The target is molybdopterin converting factor subunit 1 from an unclassified Acidocella.

Target sequence: MRANAMQVLYFAWLRERIGKSAEELELPPGITTPAGLIAWLRTRGPGYEAAFIEDAKIRCAIDQEFQPLDATLDGAKEIAFFPPMTGG

Starting nanobody, numbered sequentially along the chain: QVQLQESGGGLVQAGGSLRLSCAASGTIFSDYGYGWYRQAPGKQREWVAGITRSGRPAYADFVKGRFTISRDNAKNTVFLQMNSLKPEDTAVYYCNRGTVTGSPYKDPWGKGTQVTVSS

Computed backbone of the complex, before any changes:
């Protein structure tokens, strides 16, 4: 059976704080949005907690399309997390 | 290695409350986040709630404000206060420690504590 894993990518200072640029995760049932995924990841370890300390500083792309943090993850193969565009 | 022991389950009528405890030993409790999970017969184990090492809570959508996770570092214990219980909350509840890398849950699951909610 193929693993029902999602590819998760981390960029910029998220990558630095988490200590990896990518990983494959099997999401527990009940995690349906990027905001939910972030909340769960925070509890996985101090790197994730430090990276995801403020939702307002996090943007995501689901399957290479920018999406809000309350978008659905249903059917998604990949999500990328990165900081907002430069402040100016 | 780490040992996590769940307790506080029981039989309760719908609308009732239970407080689950997860006592940790063999670890530096304050260094980790923790989570509660549940598994009903024939279903996959699902995430219920989590708490970071700094005490920030997180909840699965189905919780809808009915459960509160907390931790007491002095007692090496994580709690799950469950209110407004429904029959669909019937399950064995497990706690588990987060990992540094977000790897699959490497610590063995404990025996859990049974929560049964009757109508």
């Amino acid at each position: 059976m193929r693993a029902n894993a999602m590819q998760v990518l981390y960029f910029a200072w998220l990558r630095e704080r988490i200590g990896k640029s990518a990983e494959e995760l099997e999401l527990p049932p009940g995690i349906t949005t990027p905001a939910g995924l972030i909340a769960w990841l925070r509890t996985r370890g101090p790197g994730y907690e430090a990276a995801f300390i403020e939702d307002a500083k996090i943007r995501c792309a689901i399957d290479q399309e920018f999406q809000p943090l309350d978008a659905t993850l249903d059917g998604a193969k990949e999500i990328a997390f990165f900081p907002p565009m430069t402040g100016g | 290695q780490v040992q996590l022991q769940e307790s506080g389950g029981g039989l309760v009528q719908a609308g009732g409350s239970l407080r689950l405890s997860c006592a940790a030993s063999g670890t530096i409790f304050s260094d980790y986040g923790y989570g509660w999970y549940r598994q009903a017969p024939g279903k996959q184990r699902e995430w219920v709630a989590g708490i970071t090492r700094s005490g920030r809570p997180a909840y699965a959508d189905f919780v809808k404000g009915r459960f509160t996770i907390s931790r007491d570092n002095a007692k090496n214990t994580v709690f799950l206060q469950m209110n407004s219980l429904k029959p669909e909350d019937t399950a064995v509840y497990y706690c588990n420690r987060g990992t540094v890398t977000g790897s699959p849950y490497k610590d063995p699951w404990g025996k859990g504590t049974q929560v049964t909610v009757s109508s």

All structures here are computed, and every effect on binding is inferred from them rather than measured.

The first mutant changes the binder's I to H at position 51 in CDR2 and S to Y at position 103 in CDR3. The likely effect is that binding gets much weaker. I51 only grazes target T43, and S103 target R44. The mutant has no reliable pose to show which substitution is responsible, so the starting nanobody remains the working design.

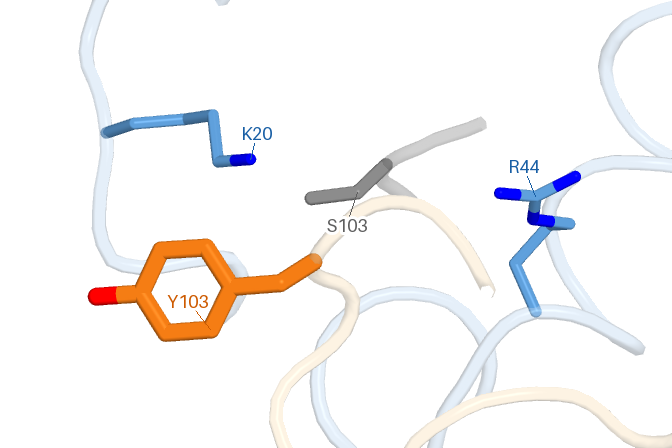
S to Y at position 103, overlaid on the earlier pose near target K20 and R44, with the old side chain gray, the new one orange and target residues blue. In every panel, a dashed line is a polar contact in that particular model; some don't hold up in repeat predictions, and the text doesn't count them.

Introduce T to S at position 99 and V to P at position 100, both in CDR3, and what you get is a predicted improvement in binding. S99 keeps the backbone hydrogen bond that T99 makes with target R44. V100 brushes target R44 and Y48, whereas P100 brushes target P46. These contacts do not explain the gain, though proline may steady the loop. Both substitutions enter the working design.

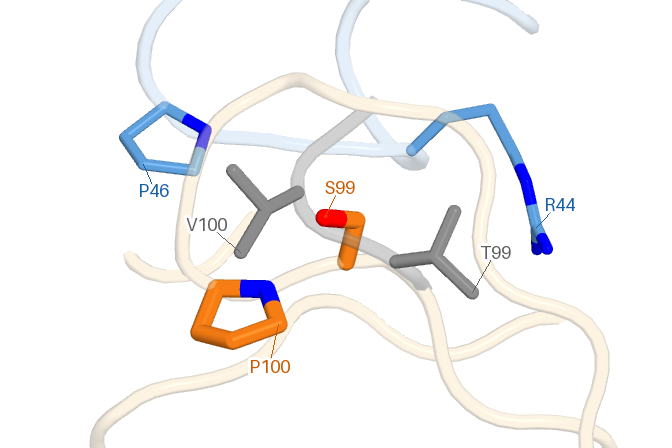
T to S at position 99 and V to P at position 100, with target R44 and P46.

With G to N at position 33 in CDR1 and R to K at position 56 in CDR2, the binder's modelled hold loosens sharply. G33 lies just against target T43. R56 rests on target R42, despite their shared positive charge, and hydrogen bonds to the backbone of target I53. Lysine keeps the charge but lacks arginine's flat, branched tip. No dependable pose emerges, and the pair is dropped.

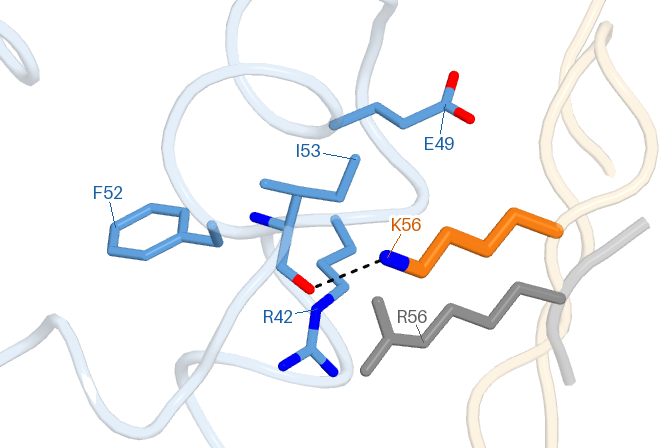
R to K at position 56, with target R42, E49, F52 and I53.

Provided G to F at position 102 in CDR3 is present, the binder's hold is expected to tighten. G102 offers a backbone hydrogen bond to target Y48. F102 bonds to target R44 instead and lays its ring against target W40, a natural aromatic partner. Binder P100 also gains a backbone bond to target R44, while binder P104 and Y105 settle against target P28 and E26, respectively. The benefit seems spread along the loop, and F102 joins the working design.

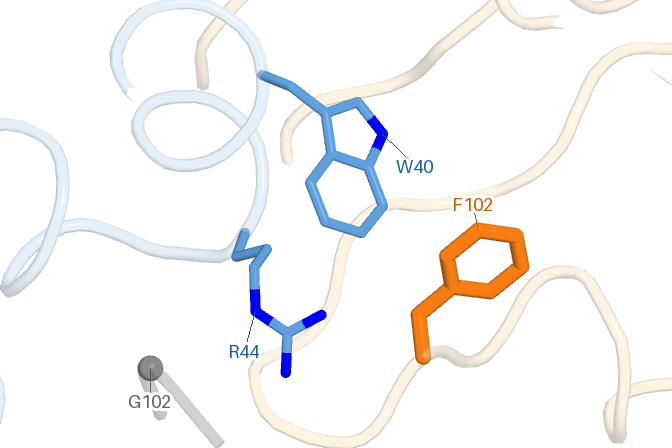
G to F at position 102, with the old binder overlaid on the new pose beside target W40 and R44.

The likely effect of G to R at position 98 and K to S at position 106, both in CDR3, is that binding gets far weaker. G98 lightly touches target T43 and R44, and K106 target E26. Arginine could bring a repelling charge close to target R44, while serine gives up a charge complementary to E26. Without a credible pose these remain guesses, and neither substitution is kept.

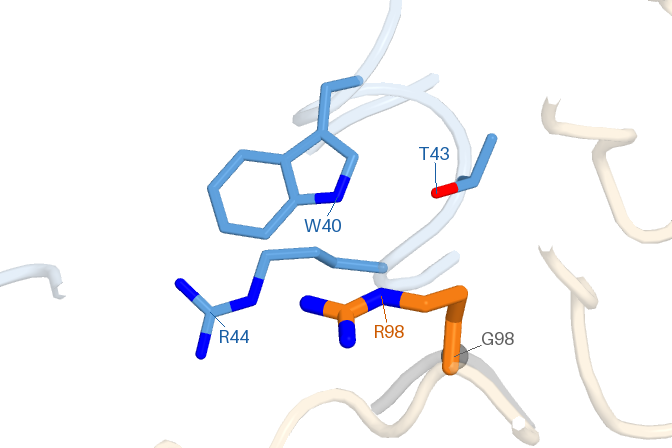
G to R at position 98, with target W40, T43 and R44.

Introduce G to L at position 98 and P to S at position 100, and the prediction is a steep decline in binding. In the working design, the backbone of P100 hydrogen bonds to target K20 and R44. Serine may relax that geometry, or branched leucine may fit poorly beside target T43. The mutant cannot be placed with confidence and is discarded.

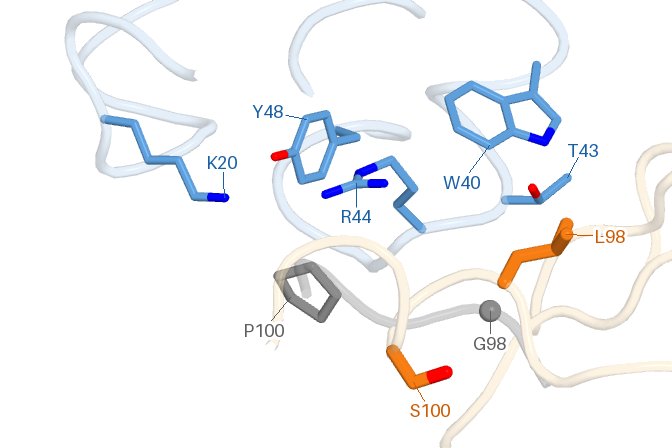
G to L at position 98 and P to S at position 100, overlaid on the earlier pose near target K20, W40, T43, R44 and Y48.

With R to S at position 53 in CDR2 and G to M at position 98, the computed hold loosens. R53 skims target P46 and E49, and S53 only E49. M98 fits against target W40, T43 and R44, far more contact than glycine offers, but binder P104 and Y105 lose their packing on target P28 and E26. Either that loss or the removal of a positive charge near E49 could outweigh the new contact. The working design stands.

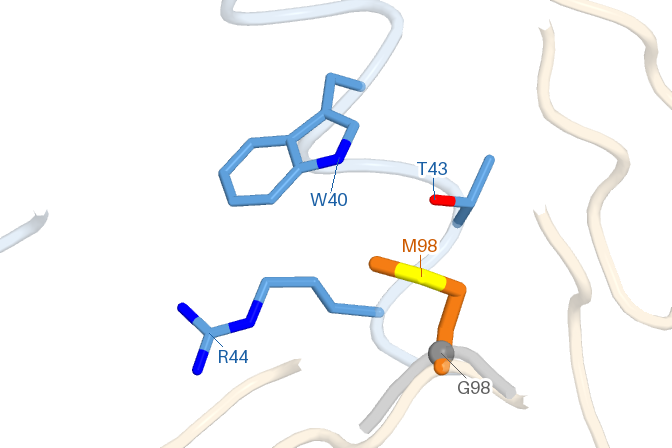
G to M at position 98, with target W40, T43 and R44.

Provided Y to L at position 34 in CDR1 and Y to R at position 105 in CDR3 are present, the predicted hold will loosen. L34 loses tyrosine's faint contact with target T43. Y105 lies along target E26, L27 and P28 and hydrogen bonds to the L27 backbone, whereas R105 touches target M1 and forms a salt bridge with E26. Binder F102 also loses its bond to target R44, and binder P104 leaves target P28. One salt bridge apparently cannot repay all this, and the mutant is set aside.

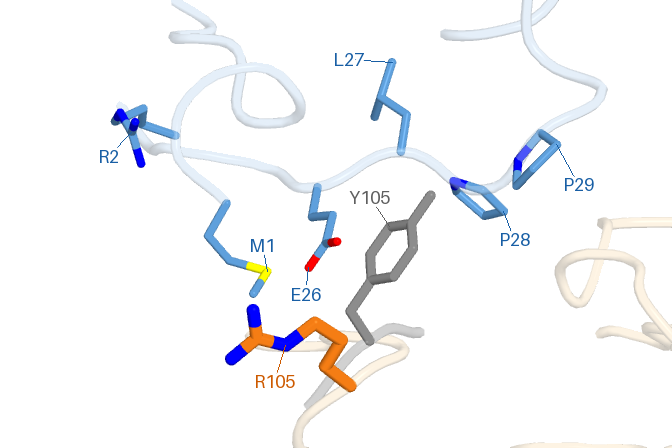
Y to R at position 105, with target M1, E26, L27 and P28.

The likely effect of T to A at position 52 in CDR2 and P to V at position 100 is that binding gets much weaker. T52 nestles against target R42, T43 and E49 and hydrogen bonds to E49, which alanine's side chain cannot do. Restoring valine also removes proline's constraint on CDR3. No trustworthy pose separates these explanations, and both substitutions are rejected.

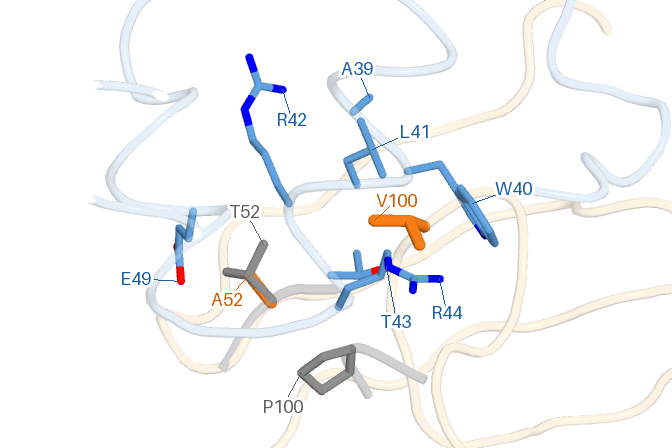
T to A at position 52 and P to V at position 100, overlaid on the earlier pose near target R42, T43, R44 and E49.

Introduce G to P at position 33 and what you get is a large predicted decline in binding. Proline presses on target T43, which glycine merely grazes, but the pose shifts. The binder's framework residue W47 loses a backbone hydrogen bond to target P29, and binder P100 loses those to target K20 and R44. One added contact seems to come at the cost of the wider fit, so G33 stays.

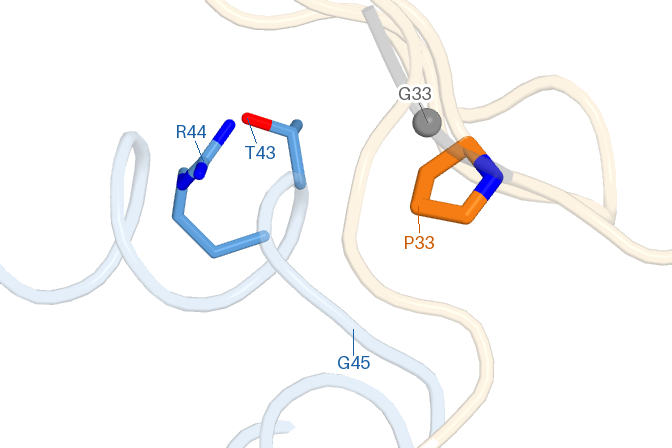
G to P at position 33, with target T43, R44 and G45.

With A to Y at position 58 in CDR2 and K to S at position 106, the modelled hold loosens greatly. Y58 keeps alanine's contact with target A39 and adds packing and a hydrogen bond to target R42. However, binder R56 loses its packing on R42, perhaps crowded out by the ring. S106 no longer reaches target E26, binder P100 loses its bond to target R44, and binder P104 leaves target P28. Neither substitution is retained.

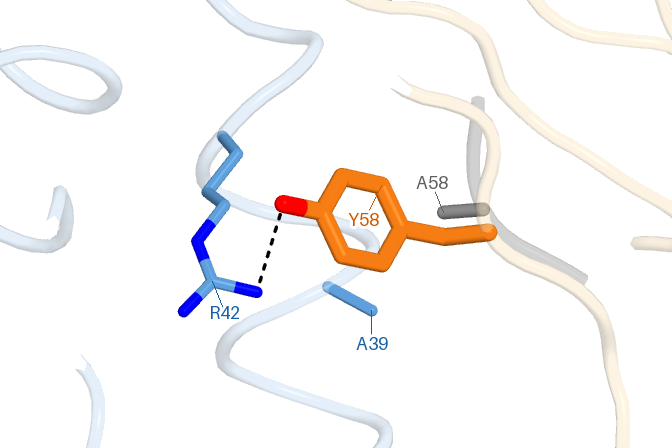
A to Y at position 58, with target A39 and R42.

Provided R to Y at position 56 and K to W at position 106 are present, the hold is expected to loosen drastically. Tyrosine removes the charge clash with target R42 but may not reproduce arginine's bond to target I53. Tryptophan puts neutral bulk near acidic target E26. No reliable pose is found, leaving the cause open and the working design unchanged.

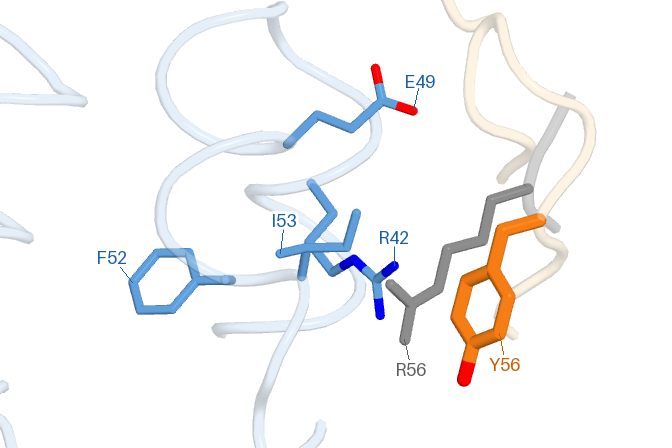
R to Y at position 56, with target R42, E49, F52 and I53.

The likely effect of I to G at position 51 and G to L at position 98 is that binding gets far weaker. Both original residues sit at the edge of target T43. Position 51 usually helps pack a nanobody's own core, so glycine could unsettle CDR2, and leucine again appears in a mutant without a credible pose. The pair is dropped.

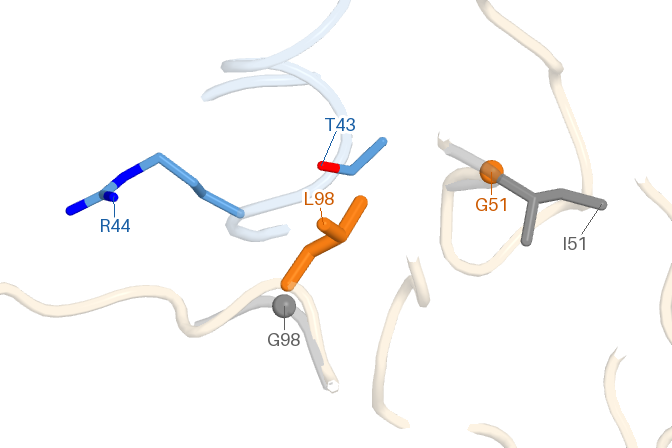
I to G at position 51 and G to L at position 98, overlaid on the earlier pose near target T43 and R44.

Introduce G to N at position 33 alone, and the prediction is a severe decline in binding. No dependable pose forms, so this substitution is damaging even without K56. Together with the proline result, it suggests that there is little room for a side chain beside target T43. Glycine stays.

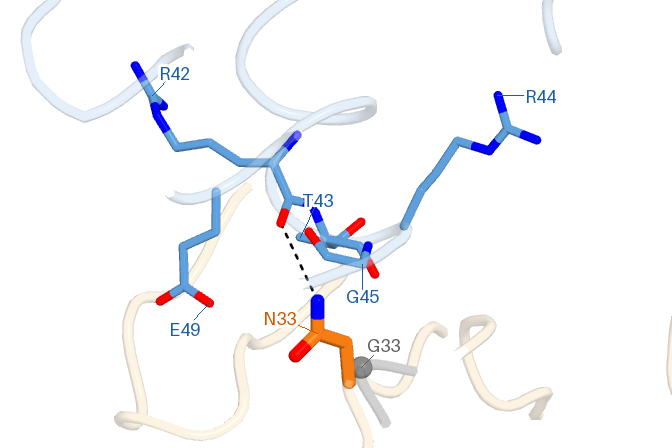
G to N at position 33, with target R42, T43, R44 and E49.

With G to M at position 98 and F to G at position 102, the computed hold tightens. M98 lies against target W40, T43 and R44, while G102 gives up the ring contact with W40 but keeps the backbone bond to R44. Binder P100 trades its bond to target R44 for packing. Binder P104 and Y105 leave target P28 and E26 to pack on target R44 and W40, respectively. M98 and F102 may be alternative ways to cover W40, which could help explain methionine's earlier setback. This mutant becomes the working design.

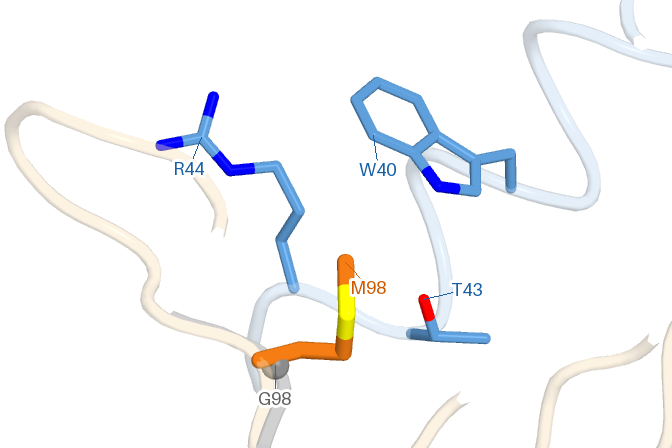
G to M at position 98, with target W40, T43 and R44.

Provided T to S at position 101 in CDR3 is present, the predicted hold will loosen sharply. T101 only brushes target K20 and R44, yet losing its methyl group leaves no reliable pose. The contacts do not explain this, although threonine's branching may help shape the loop. T101 stays.

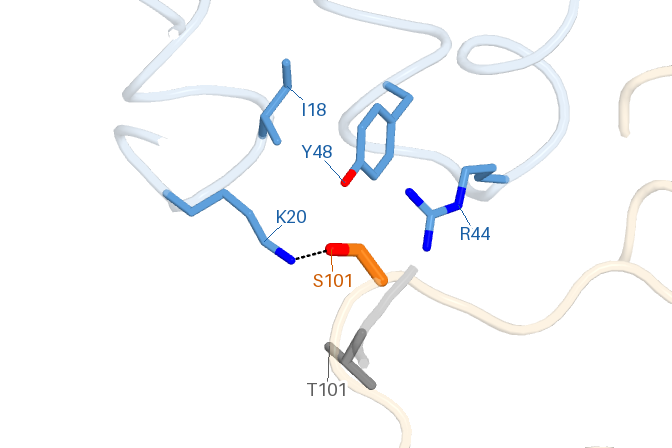
T to S at position 101, with target I18, K20, R44 and Y48.

The best design carries M98, S99 and P100, with position 102 back to glycine, and is predicted to bind far better than the start.

Final sequence: QVQLQESGGGLVQAGGSLRLSCAASGTIFSDYGYGWYRQAPGKQREWVAGITRSGRPAYADFVKGRFTISRDNAKNTVFLQMNSLKPEDTAVYYCNRMSPTGSPYKDPWGKGTQVTVSS

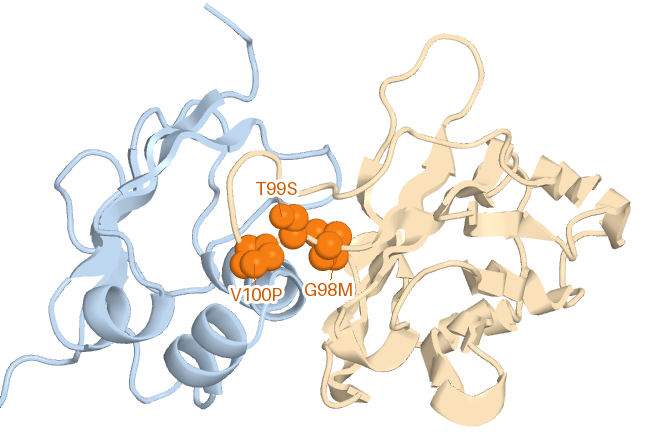
The final complex, with the target pale blue, the binder pale orange and side chains that differ from the start as orange spheres.

The predictions favor a binder that covers the target helix bearing W40, T43 and R44. In CDR3, that means flexible, hydrophobic M98 alongside P104 and Y105, with backbone hydrogen bonds from S99 and G102 to target R44 and from P100 to target K20. In CDR2, the small hydroxyl side chains of T52 and S54 bond to target E49, R56 reaches target I53, and compact A58 fits against target A39. The framework contributes too: aromatic Y37 and W47 meet target W40, while Q44, E46, W47 and A60 line the target loop from P28 to I31.

The predictions also favor keeping binder G33 and T101, where even modest substitutions are costly. Less certainly, because they were tested only in pairs, they argue against R or L at position 98, bulk at position 58, and replacing I51, T52, R56, P100 or K106. A new contact is best avoided when it displaces the ones around it.